Tuning an antibody Fv against the v-Src SH2 domain

The target is the SH2 domain of Src, the transforming tyrosine kinase of Rous sarcoma virus.

Target sequence: WYFGKITRRESERLLLNPENPRGTFLVRESETTKGAYCLSVSDFDNAKGLNVKHYKIRKLDSGGFYITSRTQFSSLQQLVAYYSKHADGLCHRLTNVC

Starting Fv: VH: EVQLQQSGPELVQPGASVKISCKTSGYNFLVQRVHWVKQSHGKSLEWIGGIKPKKGKPSYKQSFKDKATLTVDKSSSTAYMELNSLTSEDSAVYYCATLQFVYWGQGTLVTVSA VL: DILLTQSPAILSVSPGERVSFSCRASQSVYTQLHWFQQRINGSPRLLIEYANYLLSGIPSRFSGSGSGTDFTLTINSVESEDIADYYCQQAAKKPRTFGSGTKLEIK

Modelled complex:
Amino acid sequence: WYFGKITRRESERLLLNPENPRGTFLVRESETTKGAYCLSVSDFDNAKGLNVKHYKIRKLDSGGFYITSRTQFSSLQQLVAYYSKHADGLCHRLTNVC
Amino acid sequence: EVQLQQSGPELVQPGASVKISCKTSGYNFLVQRVHWVKQSHGKSLEWIGGIKPKKGKPSYKQSFKDKATLTVDKSSSTAYMELNSLTSEDSAVYYCATLQFVYWGQGTLVTVSA
Amino acid sequence: DILLTQSPAILSVSPGERVSFSCRASQSVYTQLHWFQQRINGSPRLLIEYANYLLSGIPSRFSGSGSGTDFTLTINSVESEDIADYYCQQAAKKPRTFGSGTKLEIK
Repeated sequence: WYFGKITRRESERLLLNPENPRGTFLVRESETTKGAYCLSVSDFDNAKGLNVKHYKIRKLDSGGFYITSRTQFSSLQQLVAYYSKHADGLCHRLTNVC
Repeated sequence: EVQLQQSGPELVQPGASVKISCKTSGYNFLVQRVHWVKQSHGKSLEWIGGIKPKKGKPSYKQSFKDKATLTVDKSSSTAYMELNSLTSEDSAVYYCATLQFVYWGQGTLVTVSA
Repeated sequence: DILLTQSPAILSVSPGERVSFSCRASQSVYTQLHWFQQRINGSPRLLIEYANYLLSGIPSRFSGSGSGTDFTLTINSVESEDIADYYCQQAAKKPRTFGSGTKLEIK
């Protein structure tokens, strides 16, 4: 699920695909913040149709990762595992690797 | 330099099958869906289906579900489409495309003769 | 399936003129509408993705607009190399569908 140094537009091109189920996702480097990552997730609703939500994954100096500071993880793998079971503020839980 | 190289023209009889190859290079084959498109002479383009190479799971337009079979060979970075039970209605140019239709193969002419 | 209707079937213009291509969808495709060029004996070439985003390497004389059901491709000043067929494609709902096409001729 880790796509490294792809742009936001490249991630949207991969995810904005009618063949992808809701919650199809990838993790990439943040374009704007060194050492940060982005979680990009596909969704669908009747108002927007296919759409992609981007969530910044911040890194603590202590080594932890989070999208919201109240729920922190020791690794990106643990973050992905958590959000695969819980939407918890995301547009959809993570379902399929992009 | 992304390249999609398709196999050459096919002249076949009704009822036969044909398998078209699409050899890819210059990008991550495993993560990019390969799409197949039909274009009958003088007519518009028609999406046949697509396949994600990593999982090997195809998706089809319903009208092609019993006509086309999409497969991949990960080791050679090649996508395939097999068309069965050919009729004159299947005579067309067939394209493969990837990276959300940014890159296309050169097309493969299939002619089904009486 | 979402039907895309392109009009007119043929556009005939002089070099340097502005030309617009119409694509209408049978239901909303939001902004999931792409434009392709196909020259004689050539493969389709993606020009515009997501209604209005011009791909790298495509001349700036091309532009796209619209959302929902009505979309327009525009060539601001037509050149002889623009002689081709033009197709729209929707990617909002499977199966992906293409429009009937518009042929551009240059007088």

The site spans a helix carrying Arg9 and Arg13, the loop from Leu16 to Glu19, and a strand around Lys48 and Leu50. Antibody residues are prefixed H: (heavy) or L: (light), target residues are unprefixed, and numbering is sequential along each chain. All structures and binding outcomes here are computed, and none has been measured.

The first mutant has tyrosine in place of H:Arg33, which lies against Glu19 and hydrogen-bonds to Asn20. It is predicted to bind more tightly than the start and becomes the running best. The ring covers Asn17 and Glu19, and Glu19 gains H:Ser59 and L:Lys94 as partners while losing its salt bridge to L:Arg96. An aromatic face may suit this loop better than another positive charge.

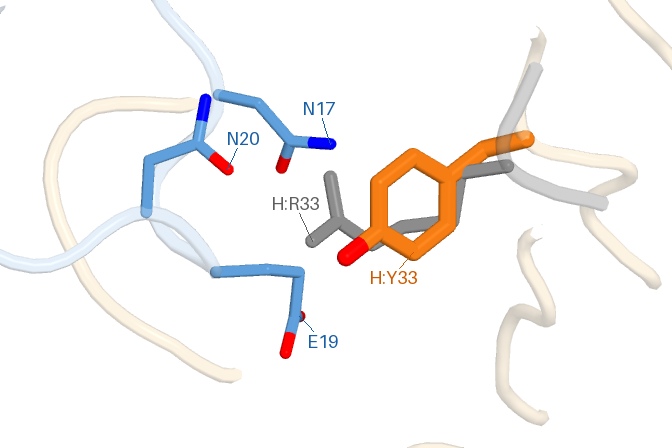
Tyrosine in place of H:Arg33 near Asn17, Glu19 and Asn20, with the old side chain gray, the new one orange and target residues blue. Each close-up shows one of several predicted models, with close polar atoms joined by dashes; some don't hold up in repeat predictions, and the text doesn't count them.

Next come leucine for L:Tyr53, which rests on Arg9, serine for L:Leu54, which has no steady contact, and valine for L:Lys94, which touches Pro18 and pairs with Glu19. Computed binding goes up, and all three are kept. Both CDR-L2 residues now hydrogen-bond to Arg9 through their backbones, while valine covers Pro18 and Glu19. The lysine's salt bridge seems dispensable, though no substitution can be credited alone.

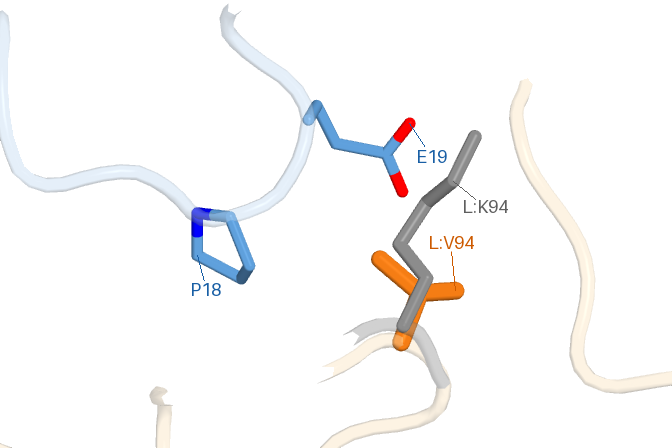
Valine in place of L:Lys94, beside Pro18 and Glu19.

Asparagine then replaces H:Gln100, which packs against Arg13, and arginine replaces L:Leu53, whose backbone bonds to Arg9. The mutant underperforms the running best in silico. The shorter amide loses contact, and the arginine pairs with Glu12 but sits near the like-charged Arg9. Either could be the cost.

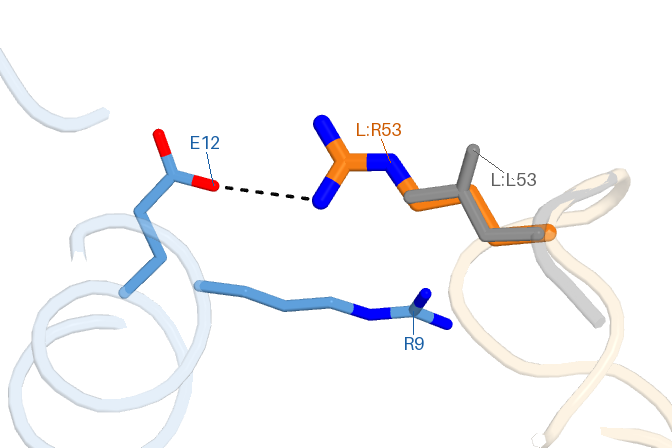
Arginine in place of L:Leu53, with Arg9 and Glu12.

Another mutant takes glycine for H:Leu99, which grazes Arg13, threonine for H:Val102, which packs there, and arginine for L:Ser54, backbone-bonded to Arg9. It is a poorer predicted binder. Threonine leaves Arg13 and the bond to Arg9 goes, which probably outweighs new hydrogen bonds from H:Gln100 and H:Tyr33.

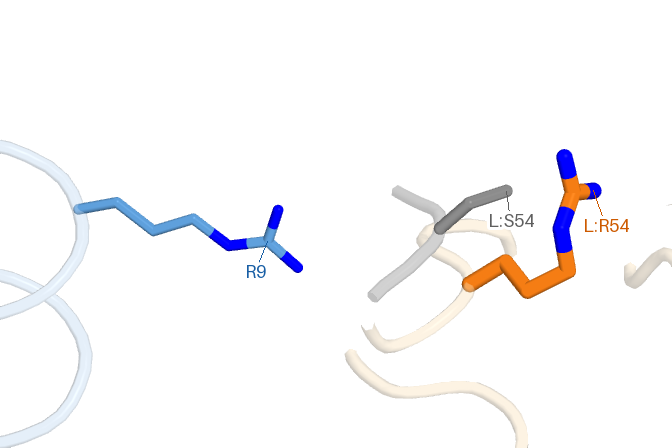
Arginine in place of L:Ser54, near Arg9.

Now arginine stands in for H:Lys54, which has no steady contact, leucine for L:Ser54 at Arg9, and alanine for L:Val94 on Pro18 and Glu19. Computed binding goes down. All three newcomers merely brush the target, so losing the Arg9 bond and valine's cover of the loop is the likely cost.

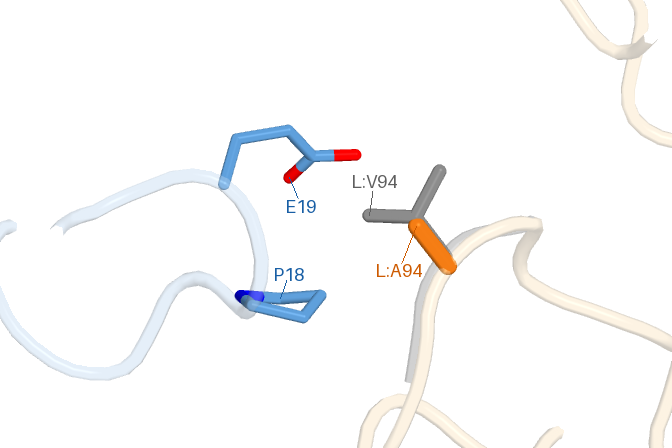
Alanine in place of L:Val94, beside Pro18 and Glu19.

Histidine in place of L:Gln32 alters a hydrogen-bond partner of the Leu50 backbone. Predicted binding is about the same, and the running best stands. The ring keeps the bond and adds packing on Leu50, to no evident benefit.

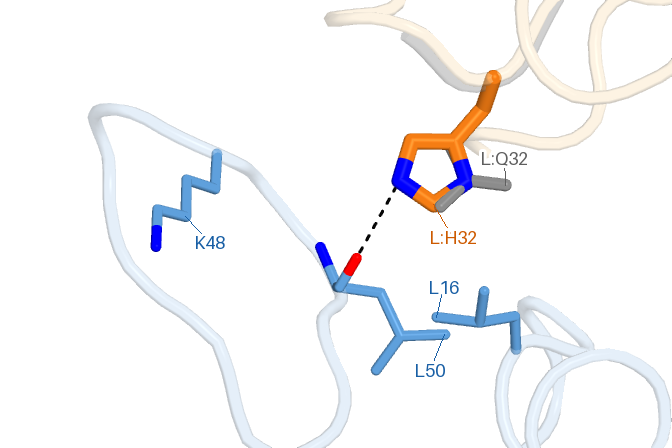
Histidine in place of L:Gln32, with Leu16, Lys48 and Leu50.

The same histidine is then combined with arginine for L:Leu53, at Arg9, and valine for L:Ala91, which grazes Pro18. This mutant outperforms the running best in silico and replaces it. Arginine pairs with Glu12 and packs along Arg9, valine lightly touches Leu16 and Pro18, and H:Val31 and H:Gln32 settle onto Leu14. Since histidine alone was neutral, the gain presumably needs one or both of the others.

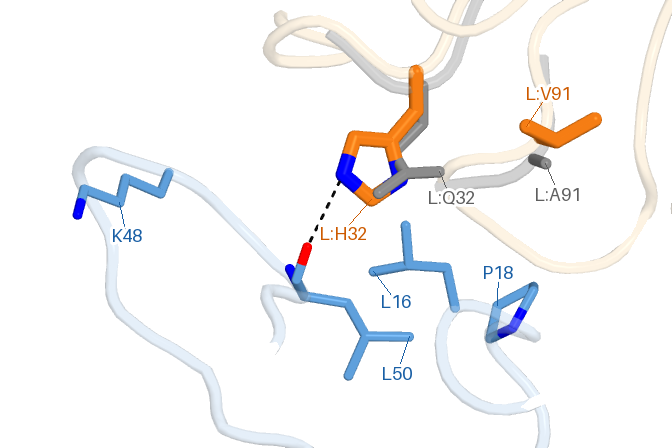
Histidine for L:Gln32 and valine for L:Ala91, with Leu16, Pro18, Lys48 and Leu50.

Serine in place of L:Glu49 changes a framework residue that now forms salt bridges with Arg9 and Arg13. The mutant is predicted to bind more weakly. Serine reaches neither, and H:Val102 and L:Ser54 lose their helix contacts too. The carboxylate appears to anchor this basic patch.

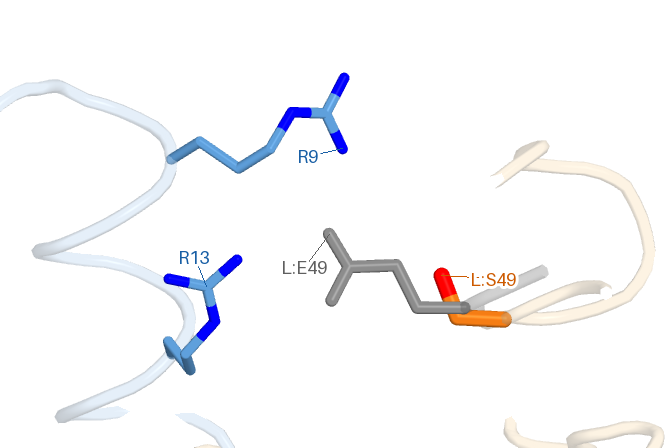
Serine in place of L:Glu49, facing Arg9 and Arg13.

Valine is tried for L:Arg96, which hydrogen-bonds to Asn17, lies on Pro18 and is again paired with Glu19. Computed binding falls. Valine only grazes Pro18, and several heavy-chain contacts loosen. It evidently lacks the reach and polar tip that this loop accommodates.

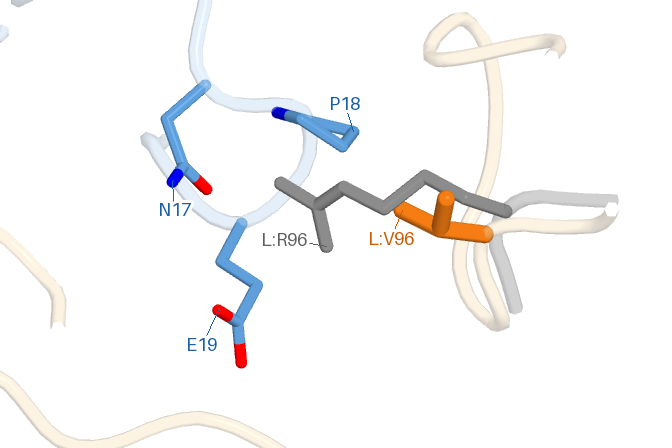
Valine in place of L:Arg96, with Asn17, Pro18 and Glu19.

The next mutant puts aspartate in place of H:Val102 on Arg13, arginine in place of L:Tyr30 on Ala47, Lys48 and Gly49, and phenylalanine in place of L:Arg53 at Arg9 and Glu12. It is a far poorer predicted binder. The complex cannot be modelled with confidence, so there are no reliable contacts to explain why.

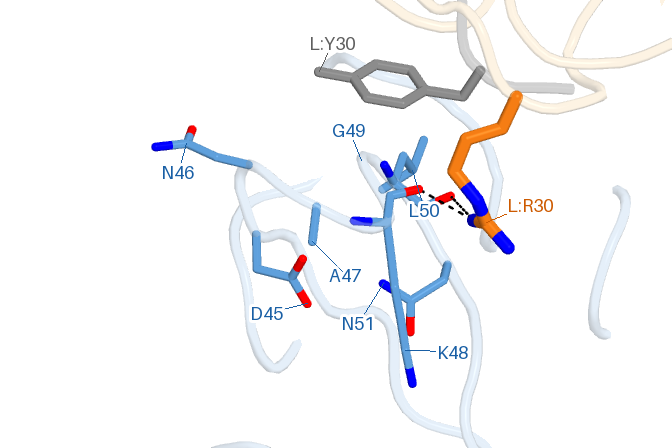
Arginine in place of L:Tyr30, with the target stretch from Asp45 to Asn51.

Threonines then replace H:Val102, on Arg13, and L:Arg53, at Arg9 and Glu12, while tryptophan replaces L:Arg96 at the Asn17 to Glu19 loop. Computed binding drops sharply. Tryptophan packs against Asn17 and Pro18, but the salt bridges to Glu19 and Glu12 vanish and contact with Arg13 thins. Bulk seems a poor substitute for the polar contacts of L:Arg96.

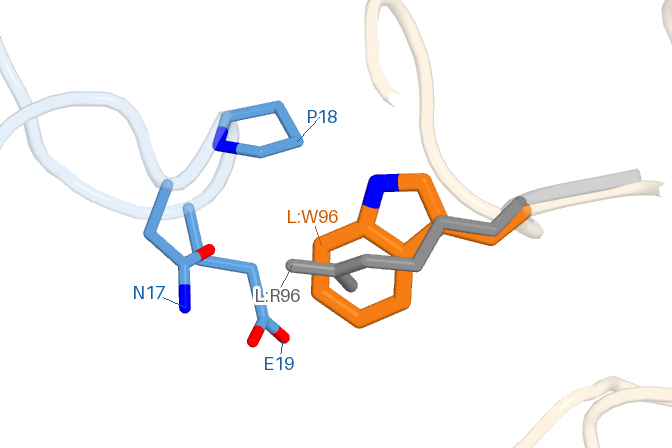
Tryptophan in place of L:Arg96, with Asn17, Pro18 and Glu19.

Leucine for H:Val31, which sits on Phe3 and Leu14, is paired with threonine for L:Arg96 at that same loop. The pair underperforms in silico. Leucine keeps only Phe3, threonine makes no steady contact, and Glu19 loses its heavy-chain packing. Removing the arginine could suffice to explain this.

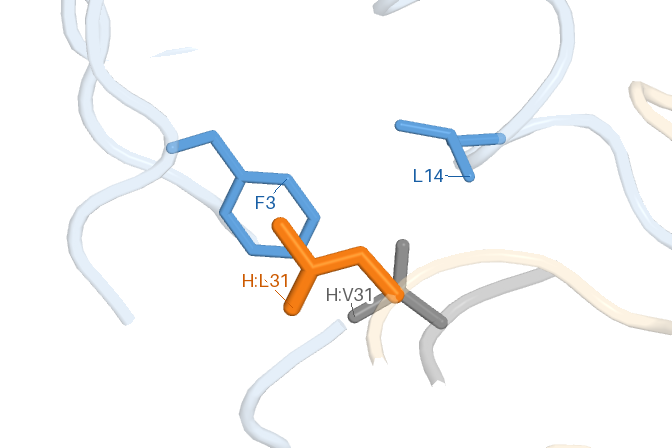
Leucine in place of H:Val31, with Phe3 and Leu14.

Tyrosine replaces L:Glu49, the partner of Arg9 and Arg13, and alanine replaces L:Leu55, which brushes both. Weaker binding is predicted. Tyrosine hydrogen-bonds to Arg9, alanine loses touch, and L:Arg53 parts from Glu12. A neutral hydrogen bond apparently cannot make up for the charge pairing.

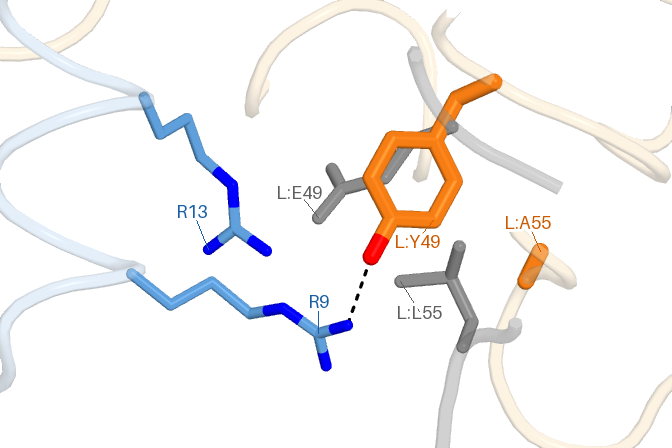
Tyrosine for L:Glu49 and alanine for L:Leu55, with Arg9 and Arg13.

Tryptophans now replace H:Gln100, bonded to Asn17 and the backbones of Arg13 and Leu16, and L:Tyr30, on Ala47 to Gly49, while glutamine replaces L:Glu49 at the two arginines. The mutant is predicted to bind far more weakly. The rings find new packing, on Leu14 and Phe44 respectively, but the bonds to Leu16 and Asn17 go and CDR-H1 leaves Leu14. Glutamine barely reaches Arg13, again suggesting that the charge matters.

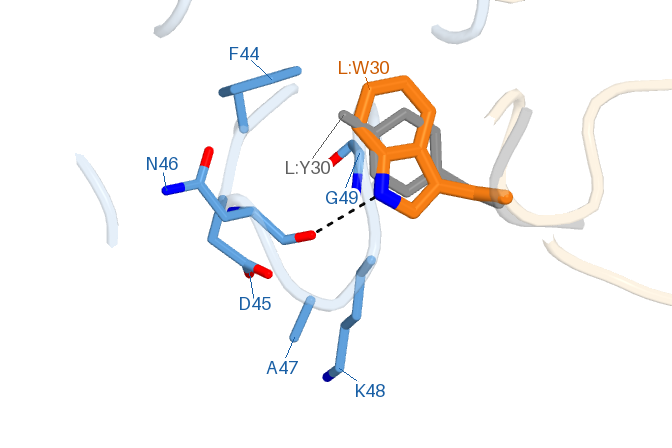
Tryptophan in place of L:Tyr30, with Phe44 through Gly49.

Arginine is tried alone in place of H:Lys54, which has no steady contact. Computed binding hardly moves, and it is not kept. It only skims Phe3 and Cys98, so it was probably not the culprit in the earlier triple mutant.

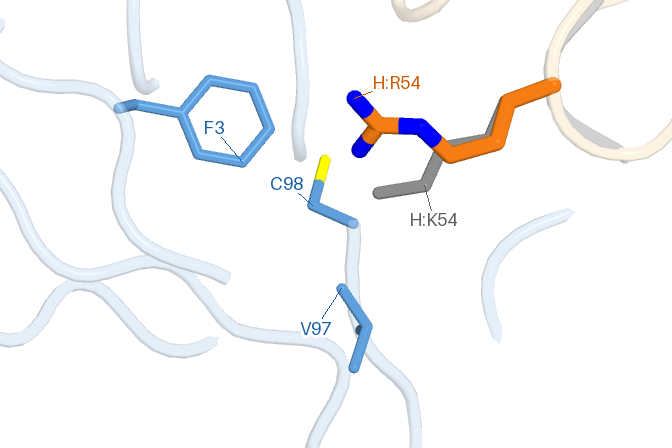
Arginine in place of H:Lys54, near Phe3, Val97 and Cys98.

Isoleucine for H:Leu99, which grazes Arg13, comes with tryptophan for L:Tyr50, which rests on Leu16. This is a better predicted binder and becomes the running best. Both keep the same partners, and H:Gln100 loses its bond to the Arg13 backbone. The larger ring may cover Leu16 better, but the contacts do not explain the gain.

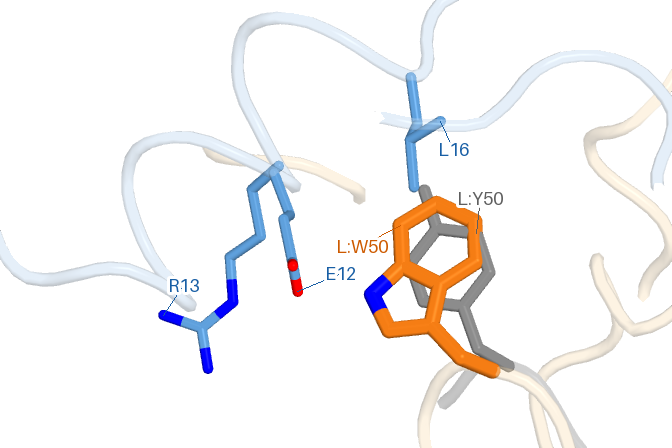
Tryptophan in place of L:Tyr50, with Glu12, Arg13 and Leu16.

Aspartate in place of L:Arg53 reverses the charge next to Arg9 and Glu12. Predicted binding is essentially unchanged, so arginine stays. The Glu12 salt bridge goes, but so does the like-charge crowding of Arg9, which gains a backbone hydrogen bond. These effects may cancel.

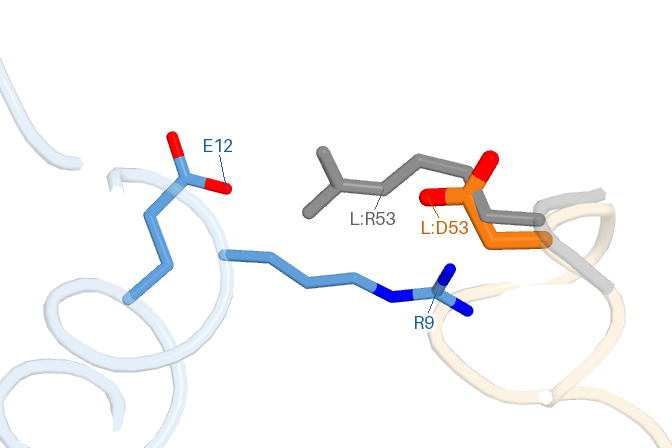
Aspartate in place of L:Arg53, with Arg9 and Glu12.

Tyrosine replaces H:Ile99, which grazes Arg13, and alanine replaces H:Val102, which packs against it. The mutant underperforms in silico. Tyrosine lies on Arg13 and hydrogen-bonds to Glu10, but alanine loses contact, and the valine's packing may be worth more.

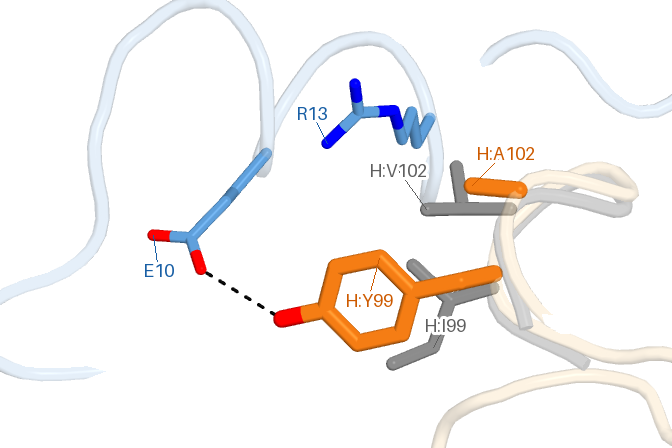
Tyrosine for H:Ile99 and alanine for H:Val102, with Glu10 and Arg13.

The overall best carries H:Tyr33, H:Ile99, L:His32, L:Trp50, L:Arg53, L:Ser54, L:Val91 and L:Val94. It has a confidently modelled interface and is predicted to bind far more tightly than the start.

Final Fv: VH: EVQLQQSGPELVQPGASVKISCKTSGYNFLVQYVHWVKQSHGKSLEWIGGIKPKKGKPSYKQSFKDKATLTVDKSSSTAYMELNSLTSEDSAVYYCATIQFVYWGQGTLVTVSA VL: DILLTQSPAILSVSPGERVSFSCRASQSVYTHLHWFQQRINGSPRLLIEWANRSLSGIPSRFSGSGSGTDFTLTINSVESEDIADYYCQQVAKVPRTFGSGTKLEIK

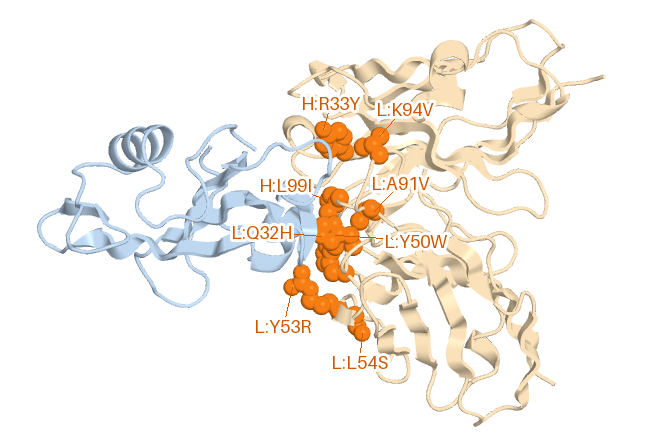
The final complex, with the target pale blue, the Fv pale orange and side chains that differ from the start as orange spheres.

The predictions favor two charged anchors: L:Glu49 against Arg9 and Arg13, and L:Arg96 along Asn17, Pro18 and Glu19. Every mutant lacking either fares worse, and single substitutions confirm each in the computation. Around them, the favored design has aromatics at H:33 on Asn17 and Glu19, L:50 on Leu16 and L:30 on Ala47 to Gly49. Valines at H:31, H:102 and L:94 cover Leu14, Arg13 and Pro18, H:Gln100 supplies a long amide for Leu16 and Asn17, and L:Ser54 accompanies a backbone bond to Arg9. Most of these preferences rest on combined substitutions and are less certain. L:53 tolerates either charge, and H:54 appears to contribute little. The predictions argue against neutralizing either anchor, shrinking the side chains on Arg13 and Pro18, or trading polar contacts for bulk.